# Substitutions in a nanobody against a Flavobacteriales polyketide cyclase

The binding site on this polyketide cyclase from Flavobacteriales posed a problem of mixed chemistry. Its helices placed charged side chains beside tyrosines and aliphatic groups, while its loops offered asparagines and exposed backbone. A binder had to cover the nonpolar surface while compensating polar groups for the water it displaced. All structures and outcomes described here were computed, not measured in an assay.

Target sequence: MTGCKSDTAEYDKMVEFGQKYTDAWNSKVPEKMASFYAENGTLTVNNGNPSIGRKQLAETAQSYMEAFPDLELTMDSLTKKNGKYRYYWTFKGTNSGPNGTGNKVEFSGFEEWTMNDQGLVQESIGTYDAEEYERQLIGN

Starting nanobody: QLQLVESGGGLVQAGGSMRLSCAASGTGWILAMGWHRQAPGKQRELVAKISSLGTEYDDSVKGRFTISRDNTKNTVYLQMNSLKVEDTAVYYCAASLFASGRKYYWGQGTQVTVSS

Residues are numbered sequentially along each chain, not by an antibody scheme. Each candidate was made from, and compared with, the best design so far, called the template. CDR1, CDR2 and CDR3 are the nanobody's binding loops.

## 1. W29F and F98I

With W29F in CDR1 and F98I in CDR3, predicted affinity fell. In the template, binder W29 lay against target L43, V45, T60 and Y64. Binder F98 sat among target Y64, F107, Y128 and Y133, its backbone hydrogen-bonded to Y133. Both replacements were smaller hydrophobic groups and may have fitted less closely, but the candidate could not be placed reliably, and neither substitution could be blamed alone.

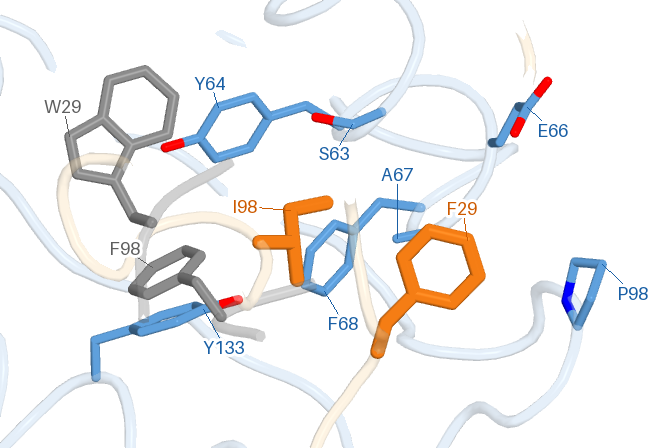
W29F and F98I near target Y64, F68 and Y133, with old side chains in gray, new ones in orange and target residues in blue. Only one of the repeated predictions is pictured each time, with dashes for its possible hydrogen bonds; the description keeps to bonds found in a majority of the models.

## 2. L31Q and S52N

Modeling suggested that L31Q in CDR1 with S52N in CDR2 loosened binding. Binder L31 had rested on target Y133 and E134, while binder S52 touched target A130 and E131 and made a backbone hydrogen bond to E134. No dependable pose emerged. Amides may have been too polar at the first position or too bulky at the second.

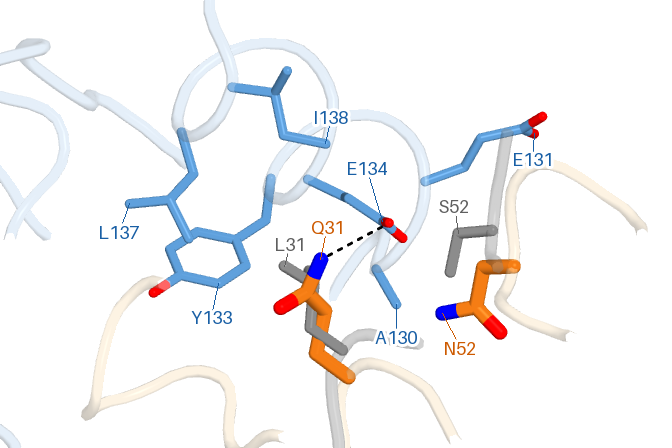
L31Q and S52N beside target A130, E131, Y133 and E134.

## 3. S51K and S52M

Compared with the template, the binder carrying S51K and S52M in CDR2 showed lower predicted affinity. Binder S51 had hydrogen-bonded to target E134, with S52 against the same helix. Lysine can pair with glutamate, but long side chains may not have fitted where serines had sat. The candidate's placement was too uncertain to confirm this.

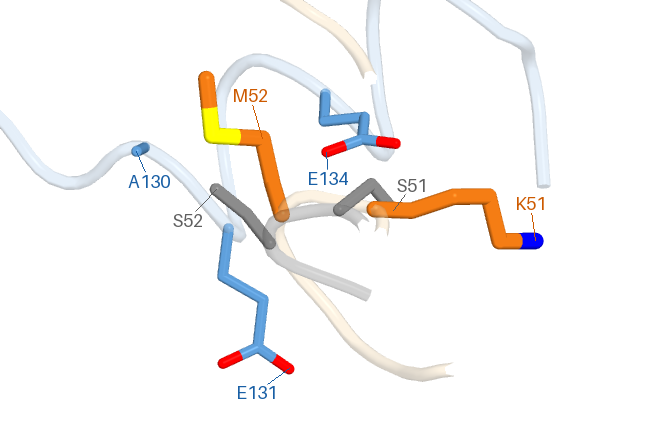
S51K and S52M laid onto the template's pose, with target A130, E131 and E134.

## 4. W29D

For W29D in CDR1, the computed binding verdict was favorable. Tryptophan's broad contact with target L43, V45, T60 and Y64 gave way to an aspartate that touched Y64 and hydrogen-bonded to it. Binder framework residue N74 also gained a hydrogen bond to the backbone of target N49. A tyrosine hydroxyl is a good donor for a carboxylate, and the new polar contacts apparently outweighed the lost packing. This candidate became the template.

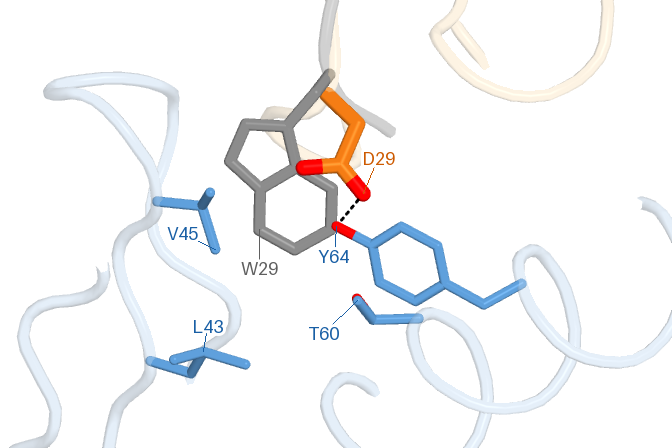
W29D with target L43, V45, T60 and Y64.

## 5. L31Y

As a result of L31Y in CDR1, predicted affinity dropped sharply. Leucine had lain against target Y133 and E134, whereas the tyrosine variant had no well-defined position on the target. A larger, rigid ring plausibly could not be accommodated against this helix.

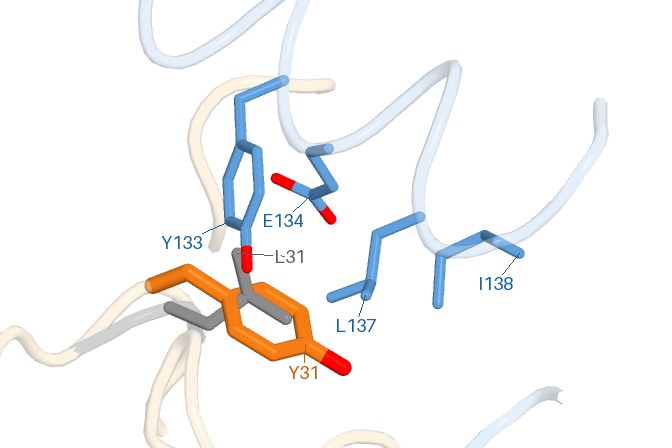
L31Y beside target Y133, E134, L137 and I138.

## 6. D29M and F98Q

The calculation suggested that D29M in CDR1 with F98Q in CDR3 greatly loosened binding. Methionine could not reproduce the aspartate's hydrogen bond to target Y64, and glutamine put a polar amide where phenylalanine had met the target's aromatic cluster. Either could have been costly, and no trustworthy complex was available to distinguish them.

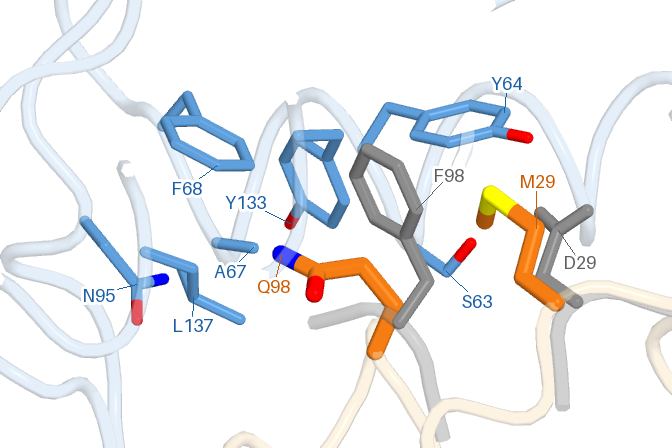
D29M and F98Q laid onto the template's pose, with target Y64, F68 and Y133.

## 7. R102G

Relative to the template, the binder carrying R102G in CDR3 showed a large loss of predicted affinity. Arginine had hydrogen-bonded to the backbone of target G100 and leaned on T101. The glycine variant could not be positioned with confidence. Removing the side chain probably released this hold on the target loop and may also have made CDR3 more flexible.

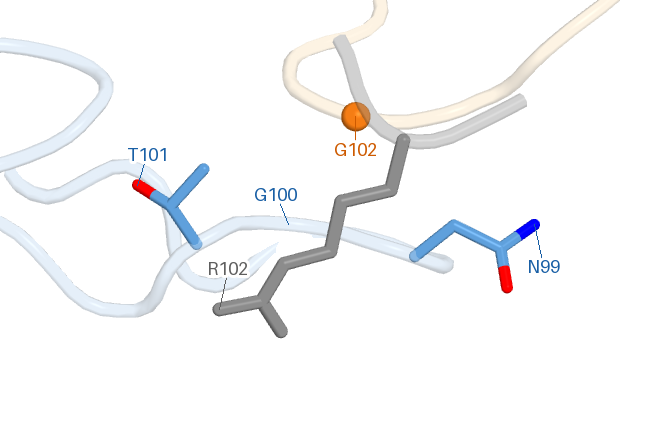
R102G beside target N99, G100 and T101.

## 8. L31I and G101P

For L31I in CDR1 with G101P in CDR3, the predicted effect on binding was favorable. Isoleucine kept leucine's contacts with target Y133 and E134. Glycine had only grazed target N99, whereas proline rested on target L137. Binder A99 gained a backbone hydrogen bond to target N95, and binder R102 met target N99 through packing and a bond between their backbones. Binder N74 lost its bond to target N49.

Proline may have both added nonpolar surface and steadied CDR3, although its effect was not isolated. Both substitutions were carried forward.

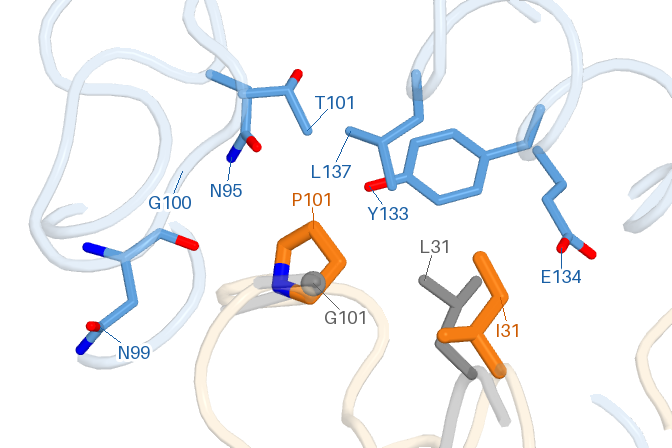
L31I and G101P with target N95, N99, Y133, E134 and L137.

## 9. G26K

With G26K in CDR1, predicted affinity was essentially neither gained nor lost. Glycine's backbone had hydrogen-bonded to target N49, which lysine only brushed. Binder P101 and R102 gained contact with target T101, while binder D29 lost contact with target V45. These shifts may have offset one another, and the template was kept.

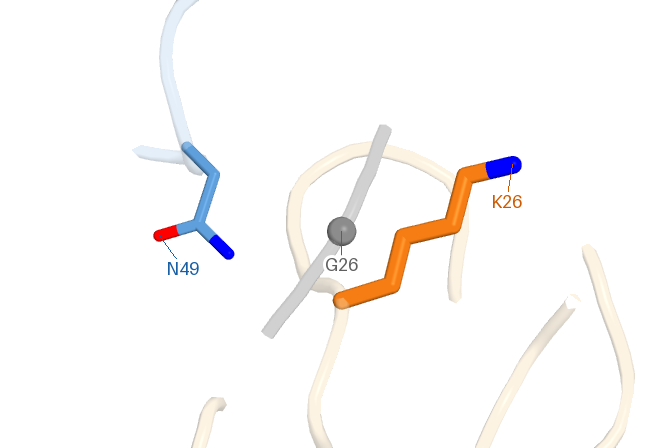
G26K beside target N49.

## 10. D29F and S51K

Modeling indicated that D29F in CDR1 with S51K in CDR2 weakened binding severely. Binder D29 had touched target V45 and hydrogen-bonded to Y64, while binder S51 bonded to target E134. Both short polar side chains became much larger, and no reliable arrangement was found. S51K had again accompanied a loss, but it was not tested alone.

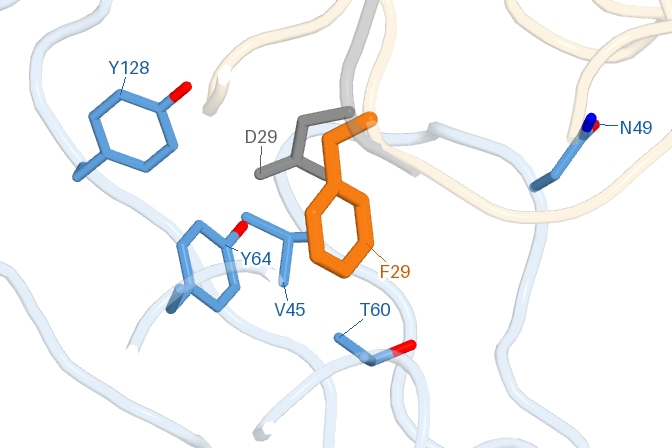
D29F with target V45, T60 and Y64.

## 11. I31L and F98V

Against the template, the binder carrying I31L in CDR1 and F98V in CDR3 showed a gain in predicted affinity. The restored leucine touched target E134 and L137, where isoleucine had touched Y133 and E134. Valine gave up target F107 and Y128 but kept Y64, Y133 and the backbone hydrogen bond to Y133. Binder P101 gained contact with target T101, and binder D29 lost target V45.

An aromatic ring at binder position 98 was therefore dispensable here, although the contacts did not clearly explain the gain. The pair entered the template.

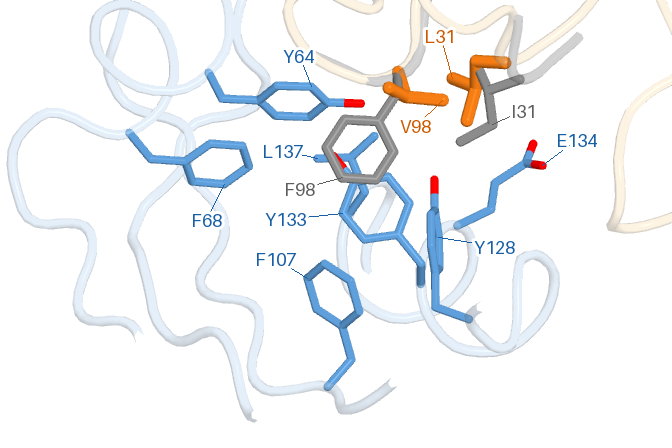
I31L and F98V with target Y64, F107, Y128, Y133 and L137.

## 12. S51Y

For S51Y in CDR2, the computed binding verdict was strongly unfavorable. Tyrosine lay against target E134 without serine's hydrogen bond. Binder L31 lost target L137 and binder P101 lost target T101, while binder D29 and L53 gained target V45 and E131, respectively. Both serine and tyrosine carry a hydroxyl, but presumably only the short side chain held it at the distance the carboxylate required.

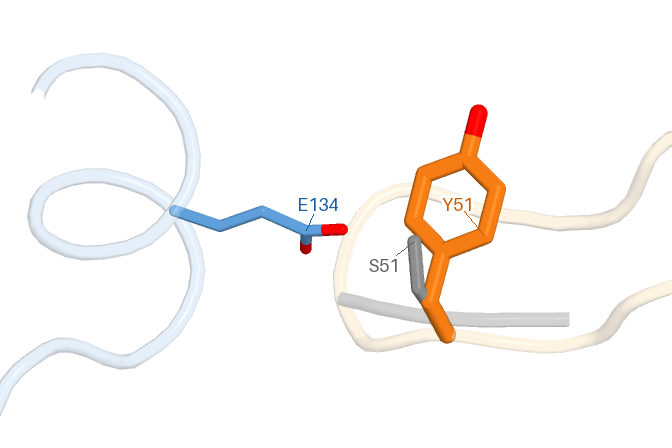
S51Y beside target E134.

## 13. L53D

As a result of L53D in CDR2, much predicted affinity was lost. Leucine had lain along target E134 and R135, whose side chains have nonpolar stems. Aspartate still touched E134 and made a backbone hydrogen bond to it, but brought negative charge close to target E131 and E134. Repulsion was the likely cause.

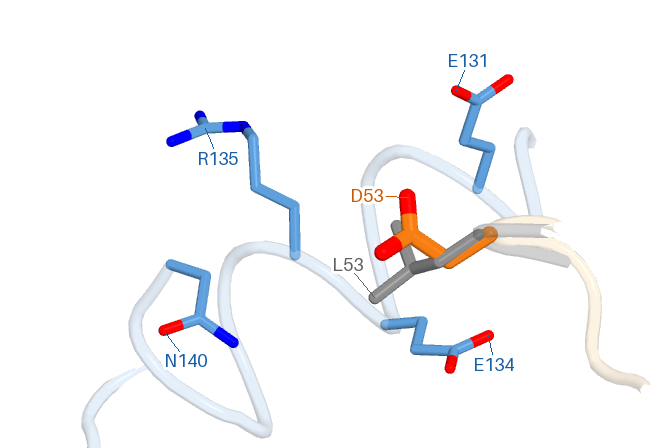
L53D near target E131, E134 and R135.

## 14. V98P and P101G

The modeled complex suggested that V98P with P101G, both in CDR3, loosened binding. Binder P98 kept the packing and backbone bond to target Y133 but lost Y64. Binder G101 gave up target T101 and L137 and scarcely reached N99, and binder D29 lost its hydrogen bond to target Y64.

New hydrogen bonds from binder G28 and K73 to the backbones of target N49 and N46, respectively, did not compensate, nor did contact between binder L31 and target Y133. The result was consistent with a useful proline at 101, without isolating it.

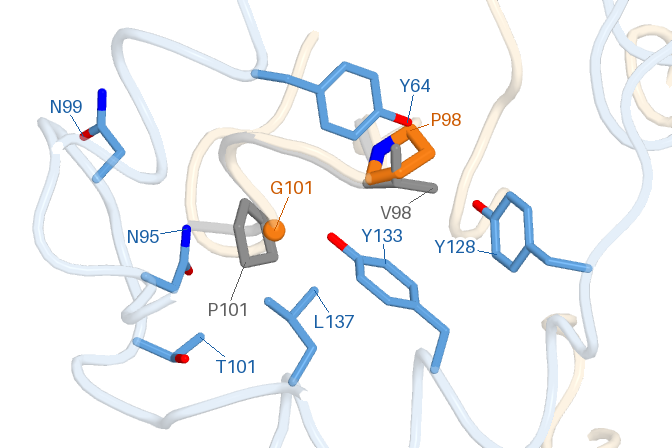
V98P and P101G with target Y64, N99, T101, Y133 and L137.

## 15. A99V

Compared with the template, the binder carrying A99V in CDR3 showed higher predicted affinity. Alanine had touched target Y64 and made a backbone hydrogen bond to N95. Valine kept both and also reached target S63 and A67, although binder V98 lost contact with Y64. The added methyl groups probably filled space along this helix. The substitution was retained.

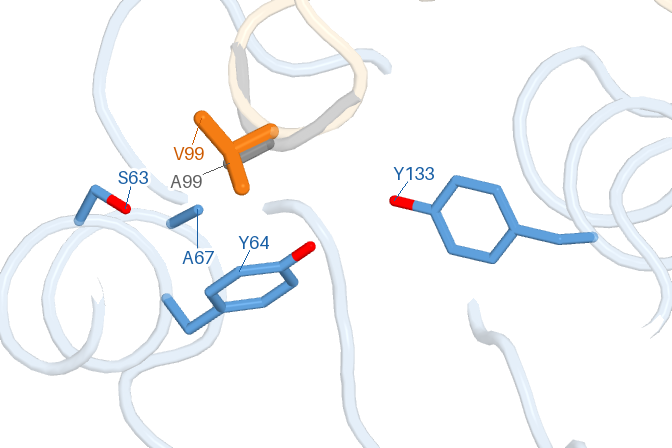
A99V with target S63, Y64 and A67.

## The resulting design

Candidate 15 was the best overall, with far better predicted binding than the starting nanobody. It differed from the start by W29D, F98V, A99V and G101P.

Final sequence: QLQLVESGGGLVQAGGSMRLSCAASGTGDILAMGWHRQAPGKQRELVAKISSLGTEYDDSVKGRFTISRDNTKNTVYLQMNSLKVEDTAVYYCAASLVVSPRKYYWGQGTQVTVSS

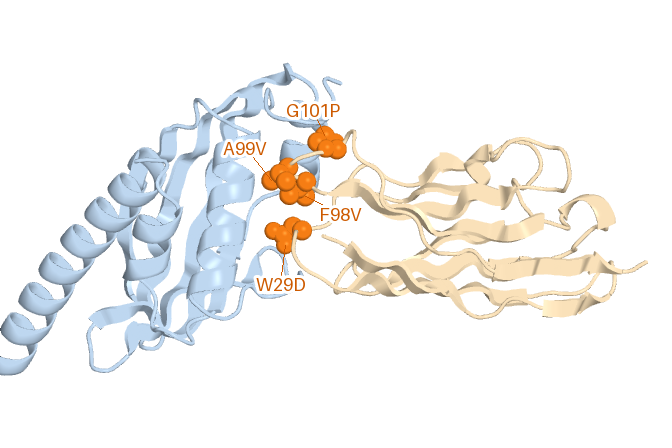
The whole final complex, with the target in pale blue, the binder in pale orange and side chains that differ from the start as orange spheres.

## What the predictions favored

Along the target helix spanning A130 to L137, the predictions favored a medium aliphatic side chain at binder position 31, a small hydrogen-bond donor at 51 and leucine at 53. Serine remained at 52, where replacements were tested only in pairs.

In CDR3, they favored compact nonpolar residues: valine at 98 against target Y133, valine at 99 against target S63, Y64 and A67, and proline at 101 against target T101 and L137. Of these, only position 99 was tested alone. Backbone hydrogen bonds to target Y133, N95 and N99 accompanied this packing, and binder R102 lay along the target loop from N99 to T101. Aspartate was preferred to tryptophan at binder position 29, although it was not among the final design's main contacts. Binder G26 and N74 hydrogen-bonded to target N49, but position 26 tolerated lysine.

The clearest features to avoid in the binder, according to the predictions, were a bulky ring at 31 or 51, negative charge at 53 beside the target's glutamates, and removal of the arginine side chain at 102.